The target was ribonuclease VapC from the Microgenomates group.

Target sequence: MFIPDTNILIYAFEGKEPFASLLVEWTKKKTLALSVIAVAEFMVGATDEEIERLGILVESVEVYKIDYEIGKLAAMYRREFLRKKKKAFLLDCMLAATAKVHNLTLVTVNKADFPMKDIKILEP

Starting minibinder sequence: QNSSSANFRLARRIRRDIRELQKLLEYLEKLYKYFEKRADGGGEKAKKLAEEIAEAIIVLKALIDELETELEELEKEADDDDDDDDDDDDDDDQ

Predicted structure:
Amino acid sequence: MFIPDTNILIYAFEGKEPFASLLVEWTKKKTLALSVIAVAEFMVGATDEEIERLGILVESVEVYKIDYEIGKLAAMYRREFLRKKKKAFLLDCMLAATAKVHNLTLVTVNKADFPMKDIKILEP
Amino acid sequence: QNSSSANFRLARRIRRDIRELQKLLEYLEKLYKYFEKRADGGGEKAKKLAEEIAEAIIVLKALIDELETELEELEKEADDDDDDDDDDDDDDDQ
Repeated sequence: MFIPDTNILIYAFEGKEPFASLLVEWTKKKTLALSVIAVAEFMVGATDEEIERLGILVESVEVYKIDYEIGKLAAMYRREFLRKKKKAFLLDCMLAATAKVHNLTLVTVNKADFPMKDIKILEP
Repeated sequence: QNSSSANFRLARRIRRDIRELQKLLEYLEKLYKYFEKRADGGGEKAKKLAEEIAEAIIVLKALIDELETELEELEKEADDDDDDDDDDDDDDDQ
């Protein structure tokens, strides 16, 4: 199961490769997971057409919410990396926590945003 | 460690986190309305998604409240430090 960050979703919806083909493959194989966080961030810059396409996609795949367990782990990641002066922002910590709790592979174009050592990361 | 400088940097980062969460909360509320409207049209998946988004909104509001409390404690600590530096020397000698 693969959980993309917001940038991967943006690039895929713009038709950029390999992200567009990966999104199609993950959807067809039922190996795509979405975080409600990444979906909401995508909507910030999305056109009305992209929001409609996103709504259809979201109804066809596994979408993960932020529950108490994920919120706690995200806070732990954020506090650890604040002490270590690492880049990991709170929303990235929430995505990483979702990947950790559900044993998903996080997909990103920038591993530096995810200094966690206890999650699987794919850079396509 | 410089506690005043470290507290200032930490407070700035917490304020940024709060602003990011508040923006995300606005976007989740819009997403909730999107799926709530689709659920009114009979969409079972949309109904479940709307409920899950509502739960996420509750968790985020609790996290914002926790961060605001932490920020207030940092600001109170800075005020106490300033008061200790300025005023205590005069009172005890009189």

All structures and effects described here were predicted by computation and have not been verified by experiment.

R38F+A46I+E52K, modelled against the target, was a regression from the starting binder, which served as the reference. Binder Arg38 had formed a salt bridge with target Glu59, and binder Glu52 had rested against target Lys65. Losing that bridge and putting lysine beside lysine may both have hurt, but the mutant could not be placed reliably.

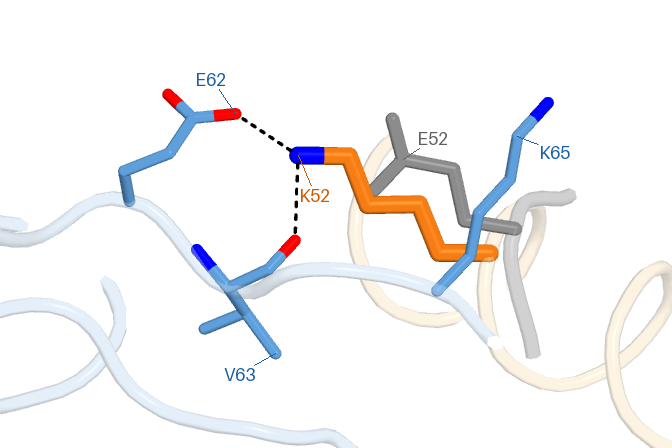
E52K beside target Glu62, Val63 and Lys65, with the old side chain gray, the new one orange and target residues blue. Only one of the repeated predictions is pictured each time, with dashes for its possible hydrogen bonds; the description keeps to bonds found in a majority of the models.

L21M+A56S+Q94N was predicted to make binding far better, and this mutant became the reference. Binder Met21 kept leucine's contact with target Leu90 and also reached Met94. Binder Ser56 hydrogen-bonded to the backbone of target Ile66, which alanine had only grazed. Position 94 of the binder made no lasting contact, so the other changes were the likelier contributors.

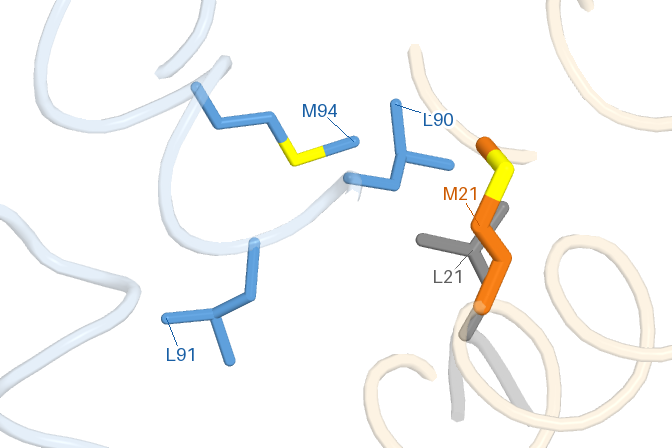
L21M with target Leu90, Leu91 and Met94.

The Y34F+F35W mutant was a weaker predicted binder than the reference. Binder Phe34 kept target Ile51 and added Met43, while binder Trp35 kept target Gly55 and Val58 and added Glu59. These broader contacts did not explain the decline.

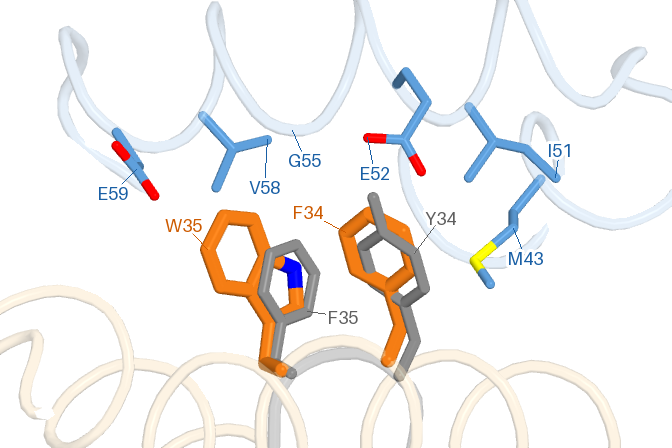
Y34F+F35W near target Met43, Ile51, Gly55, Val58 and Glu59.

F35L+L49F+E66P came out as a large computed regression. Binder Leu35 lost the ring's contacts with target Gly55 and Val58, although binder Phe49 added target Val36. Proline removed binder Glu66's hydrogen bond to target Tyr68 and salt bridge to Lys72, and may also have distorted the binder's second helix.

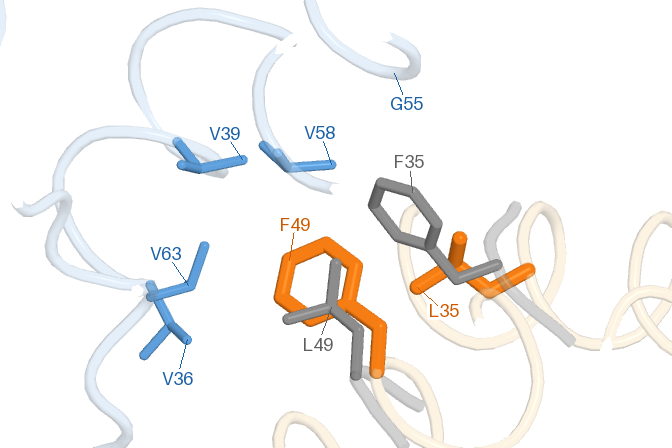
F35L+L49F near target Val36, Gly55, Val58 and Val63.

R13F+L60R made modelled binding far worse. Binder Arg13 had lain against target Leu82, and binder Leu60 against target Met94. No dependable arrangement emerged for the mutant, but burying a charge in place of Leu60 was a plausible cost.

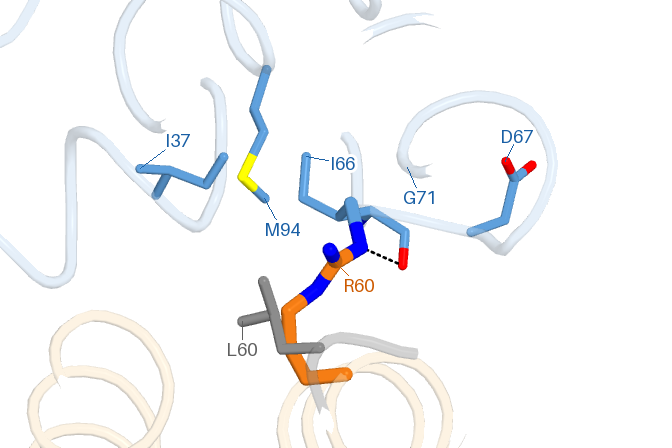
L60R near target Ile37, Ile66 and Met94.

The R16K+E20Q+Y27A mutant was a stronger predicted binder and became the reference. Binder Lys16 settled against target Phe89, and binder Gln20 gained target Leu91. Binder Ala27 kept target Ala40 but gave up Val44, while binder Asp17 gained a hydrogen bond to the backbone of target Leu90. Shedding bulk and a charge may have seated the first helix better, though no change was tested alone.

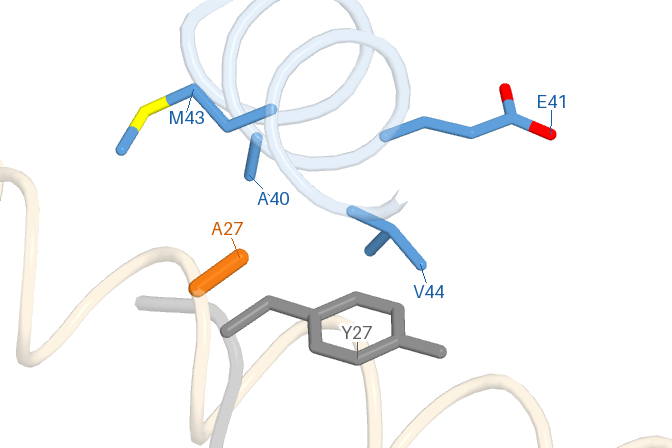
Y27A beside target Ala40, Glu41, Met43 and Val44.

L28F+E55M+I58L was a large predicted step back. Binder Met55 could not keep glutamate's salt bridge with target Lys65, and binder position 58 stayed off the interface. Binder Phe28 added target Ile37, but other first-helix contacts with target Leu90 and Leu91 disappeared, suggesting that the ring had shifted the helix.

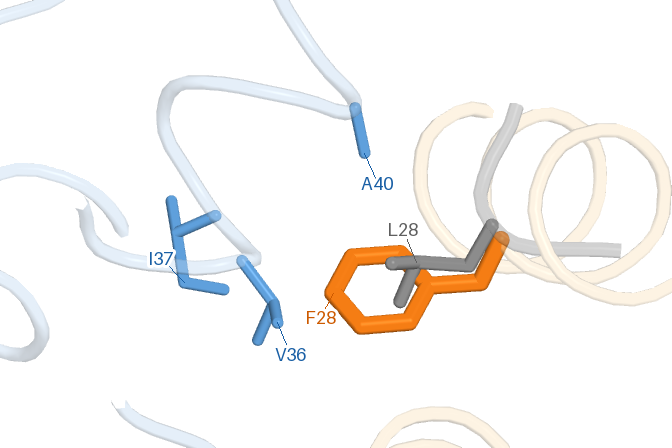
L28F with target Val36, Ile37 and Ala40.

L24M+A46L left computed binding about the same, and the reference was retained. Binder Met24 held target Ile37, Glu41 and Leu91 but lost Ala40. Binder Leu46 gained target Glu59 as binder Phe35 lost it, so gains and losses may have cancelled.

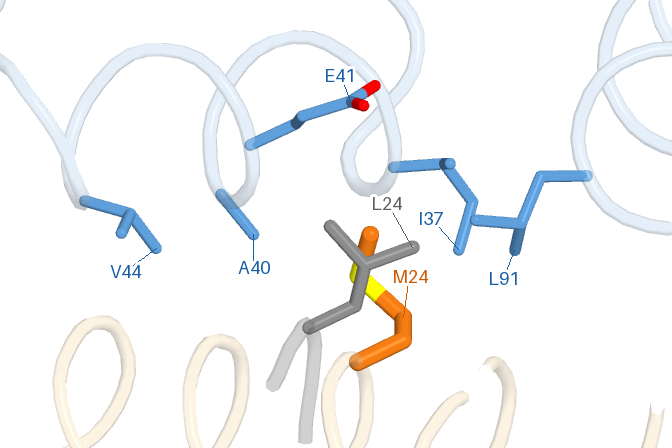
L24M near target Ile37, Ala40, Glu41 and Leu91.

The I14S+K45Q mutant differed little from the reference in predicted binding and was not kept. Binder Ser14 gained a hydrogen bond to target Arg78, while binder Gln45 lacked lysine's bond to the backbone of target Val61. One may have offset the other.

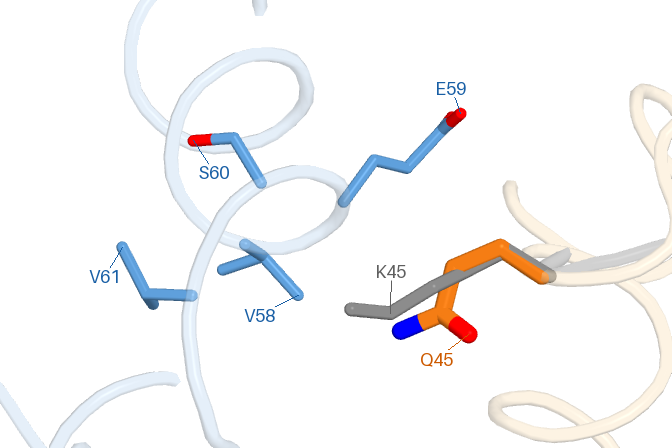
K45Q beside target Val58, Glu59, Ser60 and Val61.

A6K+L10P+K45R, modelled against the target, was about level with the reference, which stayed in place. Binder Pro10 lost leucine's contact with target Leu82, while binder Arg45 added a hydrogen bond to the backbone of target Glu59, perhaps compensating. Binder Lys6 found no steady partner.

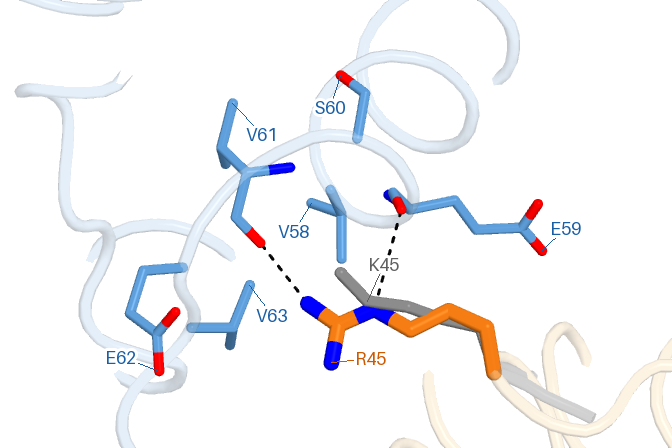
K45R alongside target Val58 through Val63.

L10Y+L31F+E70D was expected to make binding worse. Binder position 10 switched from target Leu82 to Arg83, and the shorter acid at binder position 70 paired with target Arg79 instead of Arg78. Binder Phe31 reached nothing new, and binder Asp17 lost its bond to the target backbone. Any of these shifts could have contributed.

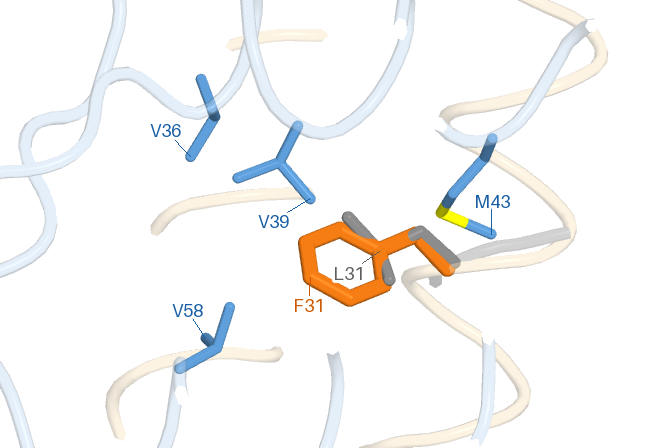
L31F near target Val36, Val39, Met43 and Val58.

The K16G+S56P+L63K mutant was a far weaker predicted binder, with no trustworthy placement. Binder Lys16 had touched target Phe89, binder Ser56 had bonded to target Ile66, and binder Leu63 had covered target Gly71 and Leu90. Glycine and proline probably weakened the helices, and lysine likely suited that nonpolar patch poorly.

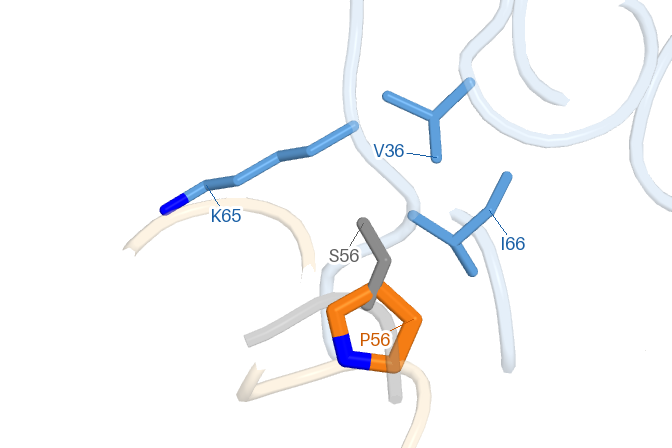
S56P beside target Val36, Lys65 and Ile66.

A6D+K45D+L60W was a large computed regression. Binder Asp45 lost the bond to target Val61 and hardly met Glu59, consistent with repulsion between acids. Binder Trp60 spread across target Ile37, Leu91 and Met94, while binder Met21 lost the latter two, suggesting crowding. Binder Asp6 made no lasting contact.

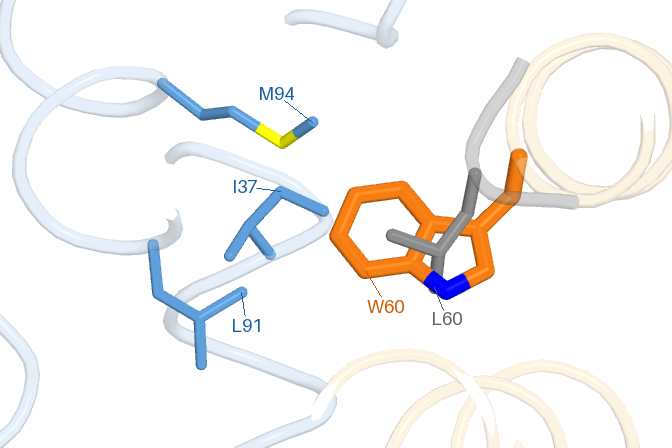
L60W with target Ile37, Leu91 and Met94.

L31Y+A46V+L49M made predicted binding far worse. Binder Tyr31 still met target Val39 and Met43, possibly burying its hydroxyl unfavorably. Binder Val46 gained target Glu59 as binder Met49 and Phe35 lost it, and binder Leu28 left target Val36. These modest shifts did not readily explain so large a drop.

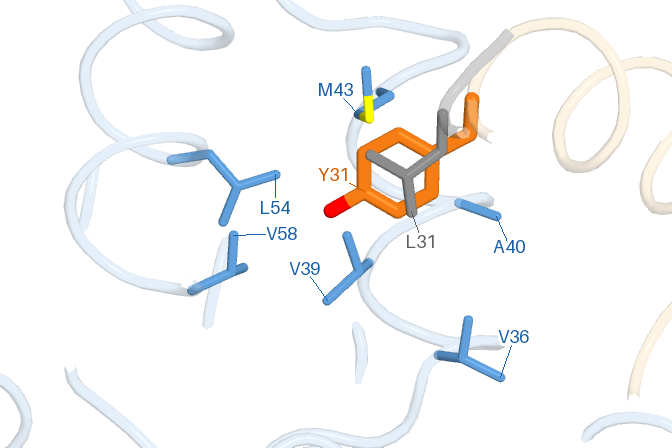
L31Y near target Val36, Val39, Met43 and Leu54.

The R13I+I14T mutant was a stronger predicted binder and became the reference. Binder Ile13 kept target Leu82 and Phe89, binder Thr14 hydrogen-bonded to target Arg78, and binder Asp17 gained packing against target Phe89 and Leu90. The new bond and the removal of a positive charge near a lysine-rich target loop may both have helped.

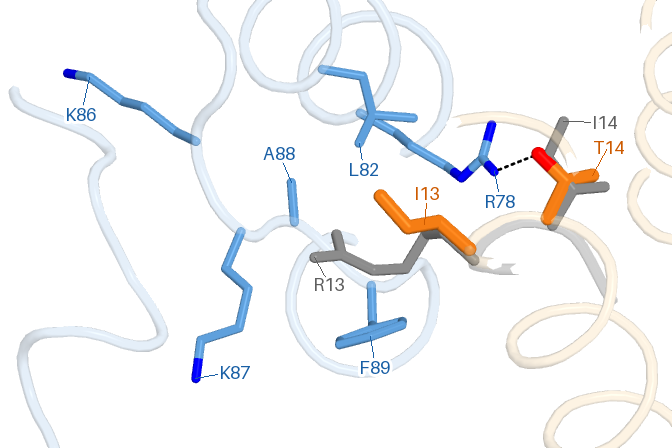
R13I+I14T near target Arg78, Leu82, Lys86 and Phe89.

A6Y+R9F+V59I was a large modelled regression. Binder Phe9 met target Ala75, while binder Leu10 and Ile13 came away from target Leu82, and Ile13 from Phe89 too, suggesting a displaced first helix. Binder Ile59 kept target Asp67 but lost Ile66, and binder Tyr6 had no steady partner.

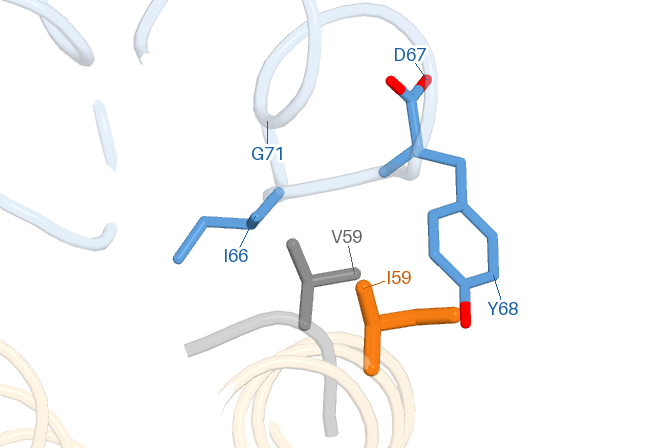
V59I beside target Ile66, Asp67, Tyr68 and Gly71.

The best design combined L21M+A56S+Q94N, R16K+E20Q+Y27A and R13I+I14T. Its interface was modelled with confidence, and it was predicted to bind far better than the start.

Final sequence: QNSSSANFRLARITRKDIRQMQKLLEALEKLYKYFEKRADGGGEKAKKLAEEIAESIIVLKALIDELETELEELEKEADDDDDDDDDDDDDDDN

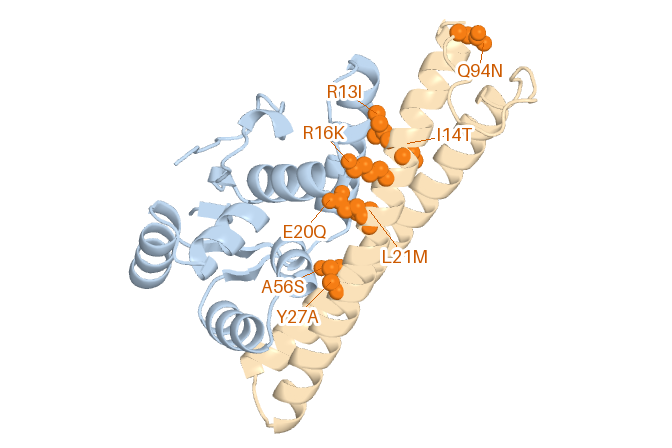
The final complex, with the target pale blue, the binder pale orange and side chains that differ from the start as orange spheres.

The predictions favored two binder helices with a hydrophobic face of moderate bulk. Binder Leu10 and Ile13 covered target Leu82, and binder Met21, Leu60, Leu63 and Leu67 gathered around target Leu90, Leu91 and Met94. Binder leucines 24, 28 and 31 followed the target helix from Val36 to Met43, with a small alanine at 27, while binder Phe35 and Leu49 met target Val58.

Around that face, they favored matched polar groups: Thr14, Asp17 and Glu70 for target Arg78, Arg38 for target Glu59, and Glu55 for target Lys65. Binder Ser56 and a lysine or arginine at 45 bonded to the target backbone, and binder Lys16 and Gln20 lay against target Phe89 and Leu91, respectively.

Because changes came in groups, the warnings were tentative. The predictions disfavored mutants with aromatic rings at binder positions 28, 31 or 60, positive charges at 60 or 63, an acid at 45, broken salt bridges at 38 or 55, or proline in the second helix.